Side-chain substitutions in a minibinder against the thioesterase PaaI

The target was hydroxyphenylacetyl-CoA thioesterase PaaI from Actinomycetes.

Target sequence: MWADDRASAGLGIECLDVRHEDGLGAATARMPVTESMVNGHDICHGGFIFALADSAFALACNAGGSLTVAATCDISFVTAARRDDVLVAVARERTTYGRNGITDVTVTRQSDGAVIAEFRGRSRSVGAPTAARTSAPALECRPGSHRPDGDH

Starting binder sequence: SIEGMTAADLSAAMEAKTQEIKDRIKGAGEDEKERLYLENAEFNFERYSYARDNGLTVSPPKLN

Computed backbone of the complex, before any changes:
């Protein structure tokens, strides 16, 4: 899944961690704010912040192996991000019920921990488990990582 | 534990943690830096998540 996400790769979004524990997914992703992402005031366009949060959300809600898509999302932009900031999105599913899930994502600036955005996504599992695809290298976040584990 | 923390307590904890992480990164190799960045991001996630769940507003970081 991640290895085929050309949109995230094109934005420089890097998967740092993907976990599935106690029936709930979690993920961490990172994105540098580049010159092409800012307006004339050096402020990062919210659409790129949303894309980062959405990528982390997708990683978290798909970590369990069932093909899962966004149903609704909301985002609140708390602090402006600027060129050369490095943004980190931490996503965790807070609950699942039937085919539905709720995931929180917090986007912070790496340098000072400031919250950039708060995001909540509602997801829906769509169809049969994708076990064959979830066993593929596409679930690996980092080059050289063979399986998600928190310590290398 | 986070239970019972005020918005000011959460903000102070996150600021202190970020400064600790910055100091530890200075001598760290790349694998350790990555682990430290993850540690800070998760620490902040937990505090912002608690604040959200409890209707607390964490103050924006001070800008110098």
């Amino acid at each position: 899944m991640w290895a085929d996400d050309r949109a995230s790769a094109g934005l420089g979004i890097e998967c740092l961690d993907v976990r599935h524990e106690d029936g709930l997914g979690a993920a961490t992703a990172r994105m540098p704010v580049t010159e092409s992402m800012v307006n004339g005031h050096d402020i990062c366009h919210g659409g790129f912040i949303f894309a980062l949060a959405d990528s982390a959300f997708a990683l978290a809600c798909n970590a369990g192996g069932s093909l899962t898509v966004a149903a609704t999302c909301d985002i609140s932009f708390v602090t402006a991000a600027r060129r050369d900031d490095v943004l980190v999105a931490v996503a965790r599913e807070r609950t699942t019920y039937g085919r539905n899930g709720i995931t929180d994502v917090t986007v912070t600036r790496q340098s000072d921990g400031a919250v950039i955005a708060e995001f909540r996504g509602r997801s829906r599992s769509v169809g049969a488990p994708t076990a064959a695809r979830t066993s593929a290298p596409a679930l690996e976040c980092r080059p050289g990582s063979h399986r998600p584990d928190g310590d290398h | 534990s986070i239970e019972g923390m005020t918005a000011a307590d959460l903000s102070a904890a996150m600021e202190a943690k970020t400064q600790e992480i910055k100091d530890r990164i200075k001598g760290a190799g790349e694998d350790e830096k990555e682990r430290l960045y993850l540690e800070n991001a998760e620490f902040n996630f937990e505090r912002y998540s608690y604040a959200r769940d409890n209707g607390l507003t964490v103050s924006p970081p001070k800008l110098n």

All structures and binding effects described here were predicted by computation, and none was measured.

1. The predicted consequence of Ile2Val/Leu38Ile was stronger binding than in the starting design. Binder position 2, in a loop, made no lasting target contact before or after. In the binder's second helix, Leu38 had rested against target Leu16 and Thr28, whereas the β-branched Ile38 kept only Leu16. These contacts did not explain the gain, and neither substitution was tested alone. Both were carried forward.

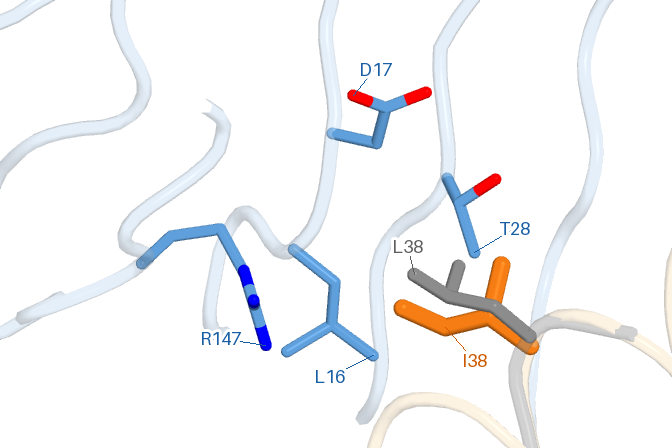
Binder Leu38Ile, with the old side chain in gray, the new one in orange, and target residues including Leu16 and Thr28 in blue. Only one of the repeated predictions is pictured each time, with dashes for its possible hydrogen bonds; the text follows the consensus of the predictions, so the two can differ.

2. With Tyr48Asn/Leu63His swapped in, the mutant ended up a weaker predicted binder than the best design so far. Tyr48, in the binder's second helix, had covered target Thr106, Thr108 and Val115, but the shorter asparagine only grazed Thr106, Val115 and Glu118. In the binder's C-terminal loop, His63 lost leucine's contact with target Asp112. Reduced packing at either site could have been responsible, and the pair was discarded.

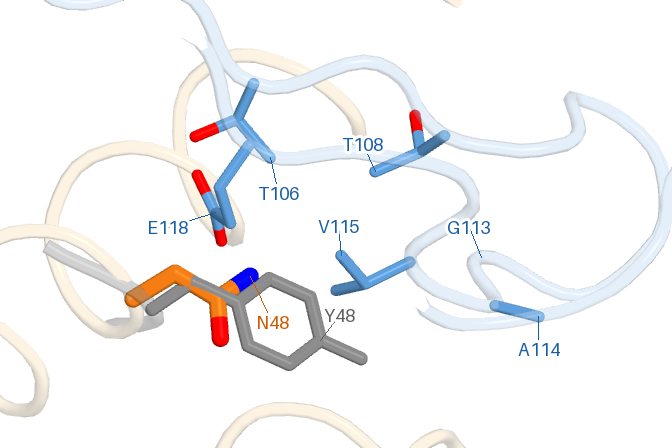
Binder Tyr48Asn near target Thr106, Thr108, Val115 and Glu118.

3. Under Glu46Asp/Tyr48Gln, the computed affinity moved sharply downward. The mutant could not be placed reliably on the target, so its contacts were unknown. Binder Glu46 had formed a salt bridge with target Arg92, and aspartate offered the same charge with less reach. Glutamine removed the aromatic ring that had lain on target Thr106, Thr108 and Val115. Either change may have mattered, and neither was kept.

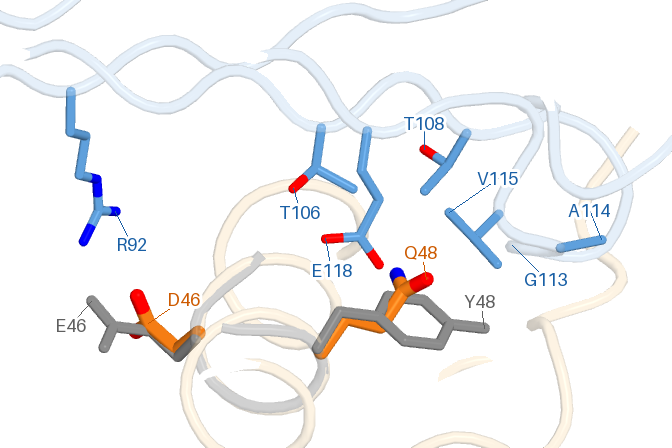
Binder Glu46Asp/Tyr48Gln, laid onto the earlier design's pose, near target Arg92, Thr106, Thr108 and Val115.

4. Ala41Leu/Tyr48Phe was likely a large setback, and no dependable binding arrangement emerged. Binder Ala41, in the second helix, had set its methyl group against target Val88, where leucine may have been too bulky. Phenylalanine preserved the ring at binder position 48 but lacked the hydroxyl. The two effects could not be separated, and both substitutions were dropped.

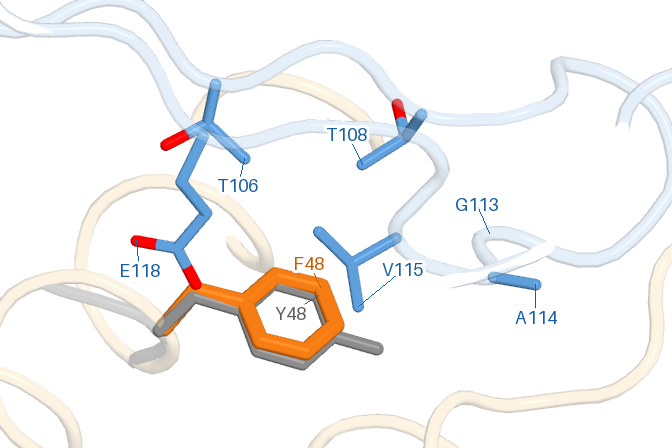
Binder Tyr48Phe, laid onto the earlier design's pose, near target Thr106, Thr108 and Val115.

5. The predicted consequence of Ala41Asp was greatly weakened binding. The mutant had no well-defined position on the target, and here a single substitution was responsible. Aspartate would have put a larger, charged group against the hydrophobic target Val88. Because burying an unpaired carboxylate is costly, the result suggested a site suited to a small nonpolar residue. Alanine was retained.

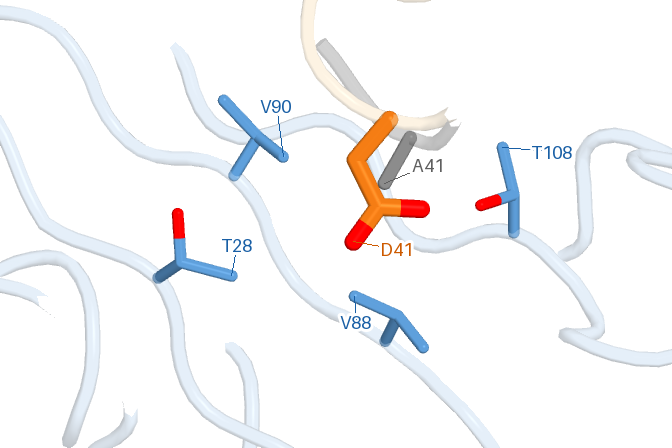
Binder Ala41Asp, laid onto the earlier design's pose, near target Thr28, Val88, Val90 and Thr108.

6. Swapping in Phe45Ile/Ser49Glu gave a much weaker predicted binder, whose placement was uncertain. Binder Phe45, in the second helix, had spread across the target's strands at Val90, Arg92, Asp104, Val105 and Thr106, a patch that the shorter, branched isoleucine may have failed to cover. Binder Ser49 had made no persistent contact, although adding a charge there could also have contributed. Neither change was adopted.

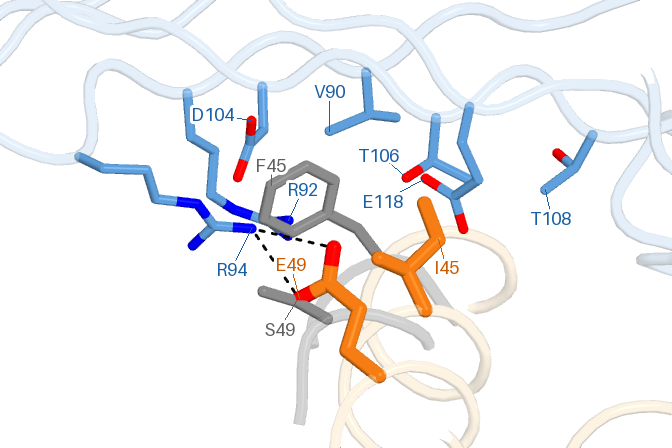
Binder Phe45Ile/Ser49Glu near target Val90, Arg92, Arg94, Asp104 and Thr106.

7. Under Asn40Gln/Asn44Val, the modelled affinity moved upward. Both asparagines, in the binder's second helix, had only brushed the target. Gln40, longer by a methylene group, hydrogen-bonded to the backbone of target Gln110 and lay against Gly113, while Val44 packed against target Thr108. Binder Tyr48 also shifted from target Thr106 and Thr108 to Glu118. Longer polar reach and closer nonpolar packing were both plausible causes, and the pair entered the best design so far.

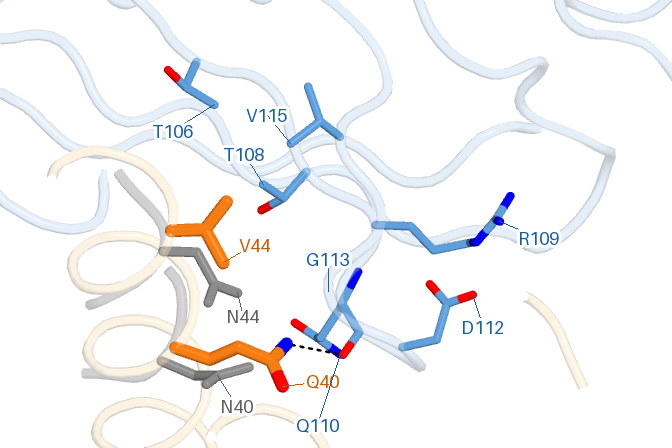
Binder Asn40Gln/Asn44Val near target Thr108, Gln110 and Gly113.

8. Glu34Tyr was likely a setback. Binder Glu34, in the second helix, had formed a salt bridge with target Arg30, whereas the neutral tyrosine leaned on target Leu16. Binder Glu46 gained packing against target Arg92, but binder Gln40 lost its hydrogen bond to target Gln110 and its contact with Gly113. The new packing apparently did not repay the lost polar interactions, so glutamate stayed.

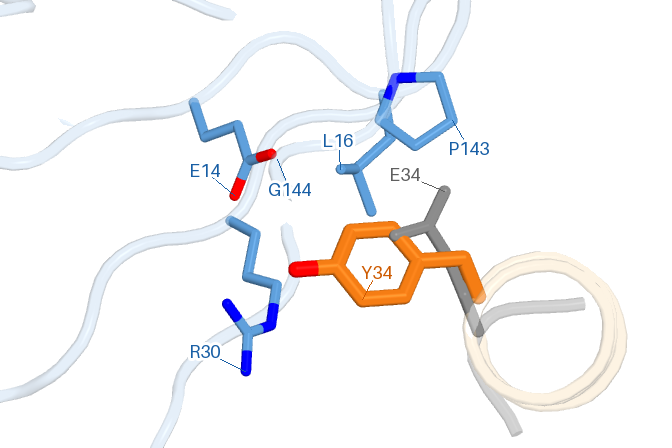
Binder Glu34Tyr near target Leu16 and Arg30.

9. The predicted consequence of Phe45Met/Pro61Tyr was roughly preserved binding. Met45 kept the ring's contacts with target Val90, Arg92, Asp104 and Thr106, missing only Val105. In the binder's loop, position 61 exchanged target Gly113 for Val78. Binder Glu34 also gained a salt bridge with target Arg142, and binder Ile38 reached target Thr28. Flexible, hydrophobic methionine seemed a workable stand-in for phenylalanine, although opposing effects could have cancelled. The pair was not carried forward.

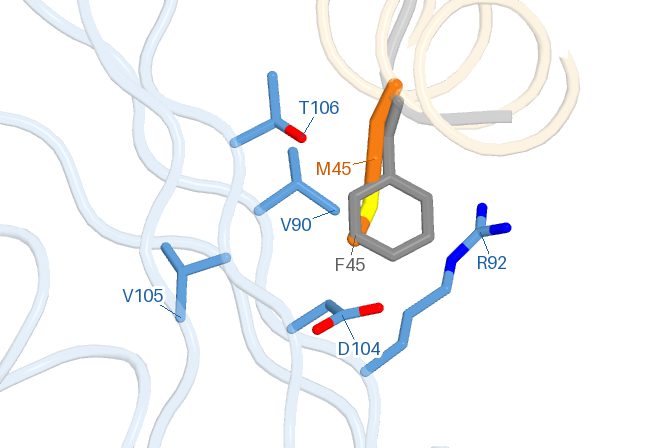
Binder Phe45Met near target Val90, Arg92, Asp104, Val105 and Thr106.

10. With Glu42Phe/Asp53Gln swapped in, the design ended up a far weaker predicted binder and could not be positioned with confidence. Binder Glu42 had paired with target Arg19 and touched Val90, while binder Asp53, farther along the second helix, had paired with target Arg94. Removing both negative charges probably spoiled the match to this arginine-rich surface, though phenylalanine's bulk may also have interfered. Both acidic residues were retained.

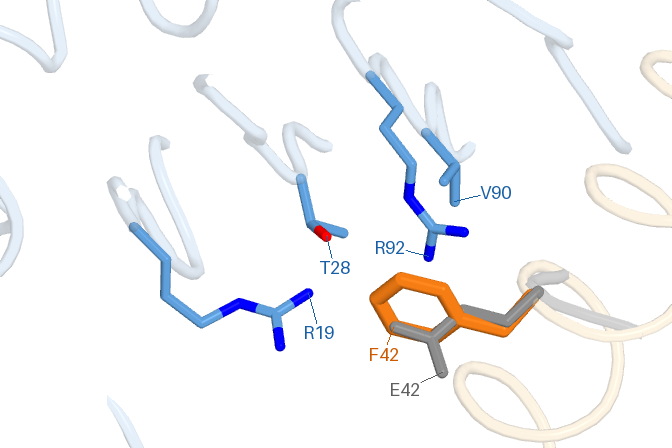
Binder Glu42Phe near target Arg19, Thr28, Val90 and Arg92.

11. Under Tyr37Asn/Phe45Trp, the expected affinity fell steeply, and no trustworthy model of the complex was obtained. Binder Tyr37 had rested against target Gln110, which the small asparagine may have been unable to reach. Tryptophan brought a larger ring to the patch around target Val90 and Thr106. The loss could not be assigned to either substitution alone, and both were set aside.

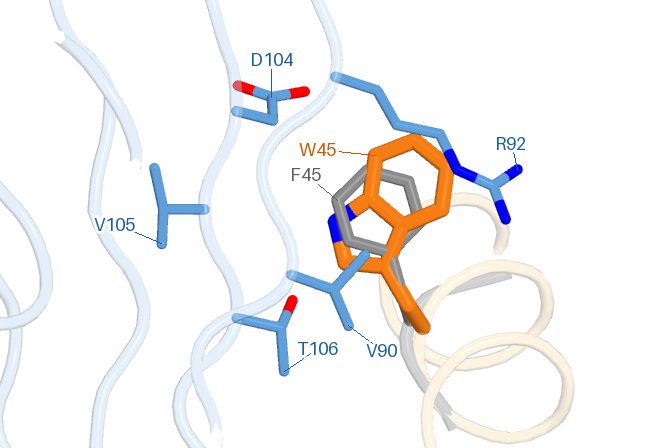
Binder Phe45Trp, laid onto the earlier design's pose, near target Val90, Arg92, Asp104 and Thr106.

12. Pro60Asn was likely an improvement. Pro60, in the binder's C-terminal loop, had made no lasting contact with the target. Asn60 hydrogen-bonded to target Thr79 and to the backbone of Val115, and lay against Ala114. An amide side chain can both donate and accept hydrogen bonds, which probably let it fasten the binder's tail to these target loops. The substitution was carried forward.

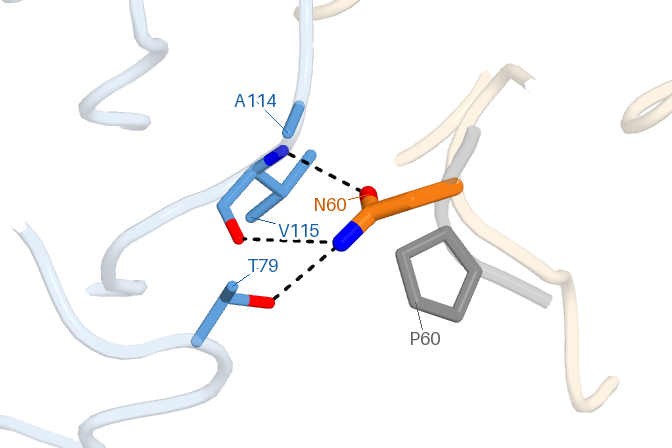
Binder Pro60Asn near target Thr79, Ala114 and Val115.

13. The computed consequence of Gln40Leu/Asn60Pro was much weaker binding. Leu40 still touched target Gly113, but its nonpolar side chain could not hydrogen-bond to the Gln110 backbone. Restoring proline erased the contacts with target Thr79, Ala114 and Val115. Binder Glu34 and Leu63 also left target Leu16 and Asp112, respectively. These losses apparently outweighed any relief from binder Glu42 moving away from the like-charged target Asp17, and the mutant was discarded.

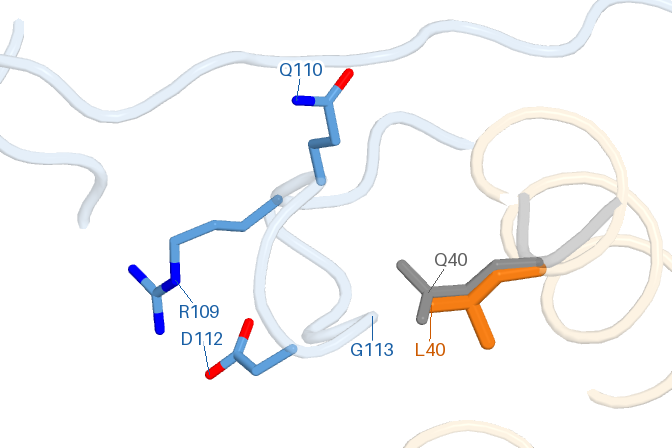
Binder Gln40Leu near target Gln110, Asp112 and Gly113.

14. Swapping in Gln40Tyr/Val44Gln produced a far weaker predicted binder. Tyr40 lay against target Asp112 and Gly113 without the backbone hydrogen bond to Gln110. Gln44 kept target Thr108, added Val115 and hydrogen-bonded to the Gly113 backbone. Meanwhile, binder Thr18, Glu34 and Glu42 drew away from target Asp112, Leu16 and Asp17, respectively. The larger side chains may have gained local contacts at the expense of the overall fit, and neither was kept.

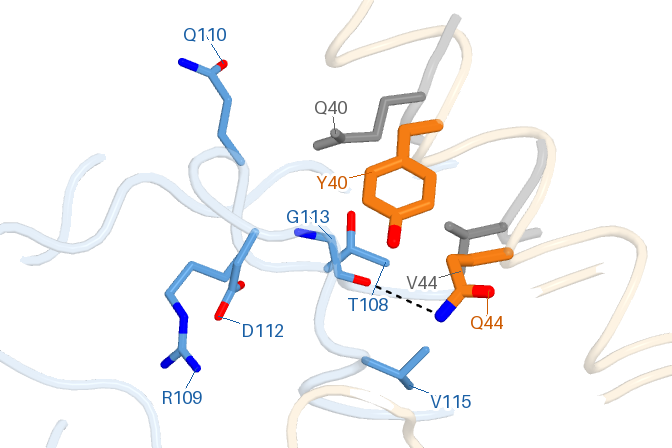
Binder Gln40Tyr/Val44Gln near target Thr108, Gln110, Asp112, Gly113 and Val115.

15. Under Thr18Ala/Gln40Arg, the predicted affinity moved downward. Thr18, in the binder's first helix, had packed against target Asp112, which alanine only skimmed. Arg40 preserved the hydrogen bond to the target Gln110 backbone and the contact with Gly113, and also reached Asp112. The cost may have come from the smaller residue at position 18 or from ordering a long, flexible arginine. The best design so far was unchanged.

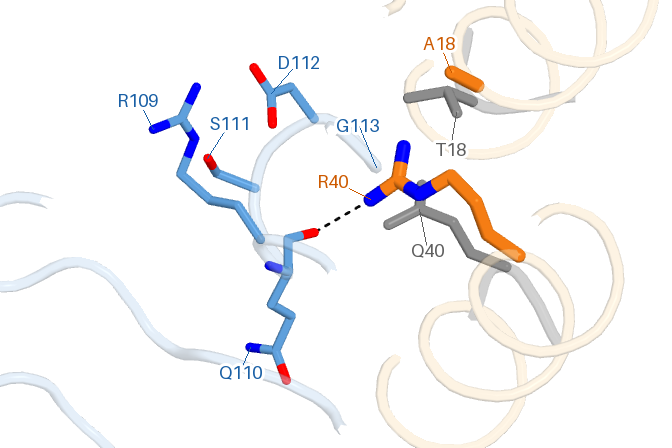
Binder Thr18Ala/Gln40Arg near target Gln110, Asp112 and Gly113.

16. Gln40Ile/Glu42Asp was likely a major setback. Binder position 40 gave up target Gln110 and Gly113 for Tyr97. Position 42, formerly against target Val90 and near Asp17, now formed a salt bridge with Arg122, and binder Glu34 lost target Leu16. Such different partners suggested that the whole binder had been repositioned in the model, so the new salt bridge did not reinforce the original interface. Both substitutions were rejected.

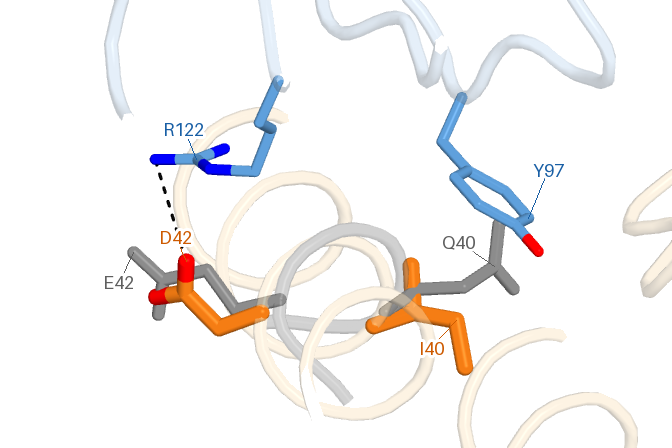
Binder Gln40Ile/Glu42Asp, with the old binder laid onto the new pose, near target Tyr97 and Arg122.

17. The modelled consequence of Glu34Asp/Phe45Trp was weakened binding. The shorter Asp34 kept the salt bridge with target Arg30 but lost Arg142 and Leu16. Trp45 covered much the same patch as phenylalanine, trading target Val105 for Arg94 and hydrogen-bonding to the Asp104 backbone. Target Arg92 switched its salt bridge from binder Glu46 to Glu42. Tryptophan thus appeared able to fit, but this rearrangement or the reduced reach at position 34 may have been costly. Neither change was adopted.

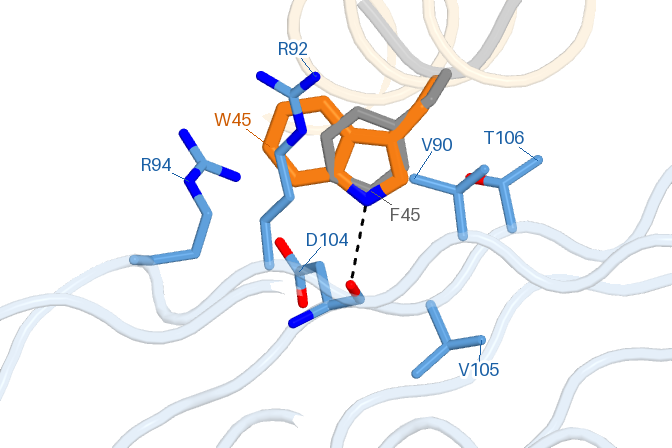
Binder Phe45Trp near target Val90, Arg92, Arg94, Asp104 and Thr106.

18. With Phe45Asn/Arg52Asn swapped in, the mutant ended up a much weaker predicted binder. Asn45 hydrogen-bonded to target Thr106 and the backbones of Val90 and Asp104, but its packing shrank to Val90 and Thr106. Binder Arg52 had formed a salt bridge with target Glu118, which Asn52 scarcely reached. Binder Thr18, Glu34 and Glu46 also lost their interactions with target Asp112, Leu16 and Arg92, respectively. The new hydrogen bonds seemingly could not replace broad packing and charge pairing, and the mutant was dropped.

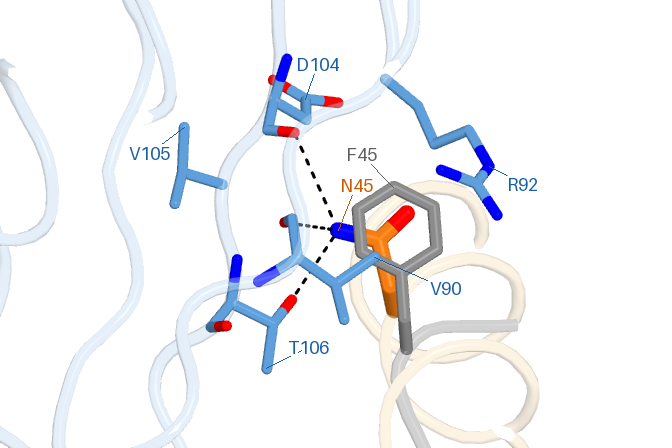
Binder Phe45Asn near target Val90, Asp104 and Thr106.

The best design overall was mutant 12, which carried Ile2Val/Leu38Ile/Asn40Gln/Asn44Val/Pro60Asn. It was predicted to bind far better than the starting design, and its interface was modelled with confidence.

Final binder sequence: SVEGMTAADLSAAMEAKTQEIKDRIKGAGEDEKERLYIEQAEFVFERYSYARDNGLTVSNPKLN

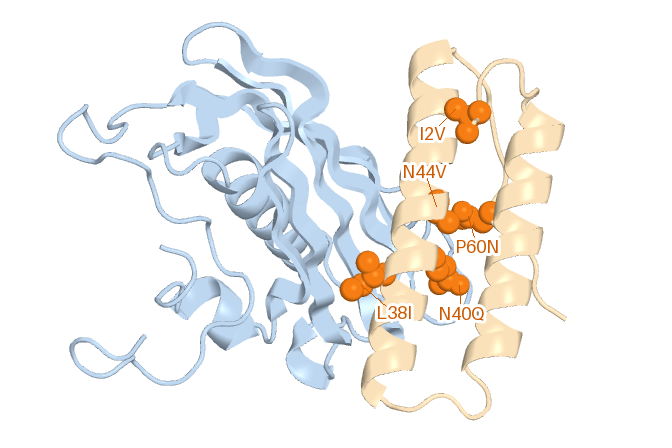
The whole final complex, with the target in pale blue, the binder in pale orange, and side chains that differ from the start as orange spheres.

Against this target, the predictions favored a helix that laid a nonpolar center across the target's strands. That center comprised a small binder Ala41 against target Val88, a compact Val44 against Thr108, and a broad Phe45 over Val90 and its neighbors, with methionine a possible alternative at 45. Binder Tyr37, Ile38 and Tyr48 extended the packing to target Gln110, Leu16 and Val115, respectively.

Around the center, the predictions favored complementary charges: binder Glu34 with target Arg30 and Arg142, Glu46 with Arg92, Asp53 with Arg94, and Arg52 with Glu118. They also favored amides able to reach the backbone of target loops, as binder Gln40 did at target Gln110 and binder Asn60 did at target Val115.

The clearest things to avoid in the binder, each tested alone, were aspartate at 41, tyrosine at 34 and proline in place of Asn60. With less certainty, because the substitutions came in pairs, the predictions also disfavored hydrophobic residues at 40, bulk at 41, short side chains at 45, amides in place of Tyr37 or Tyr48, and shortening or neutralizing the charged residues around the center.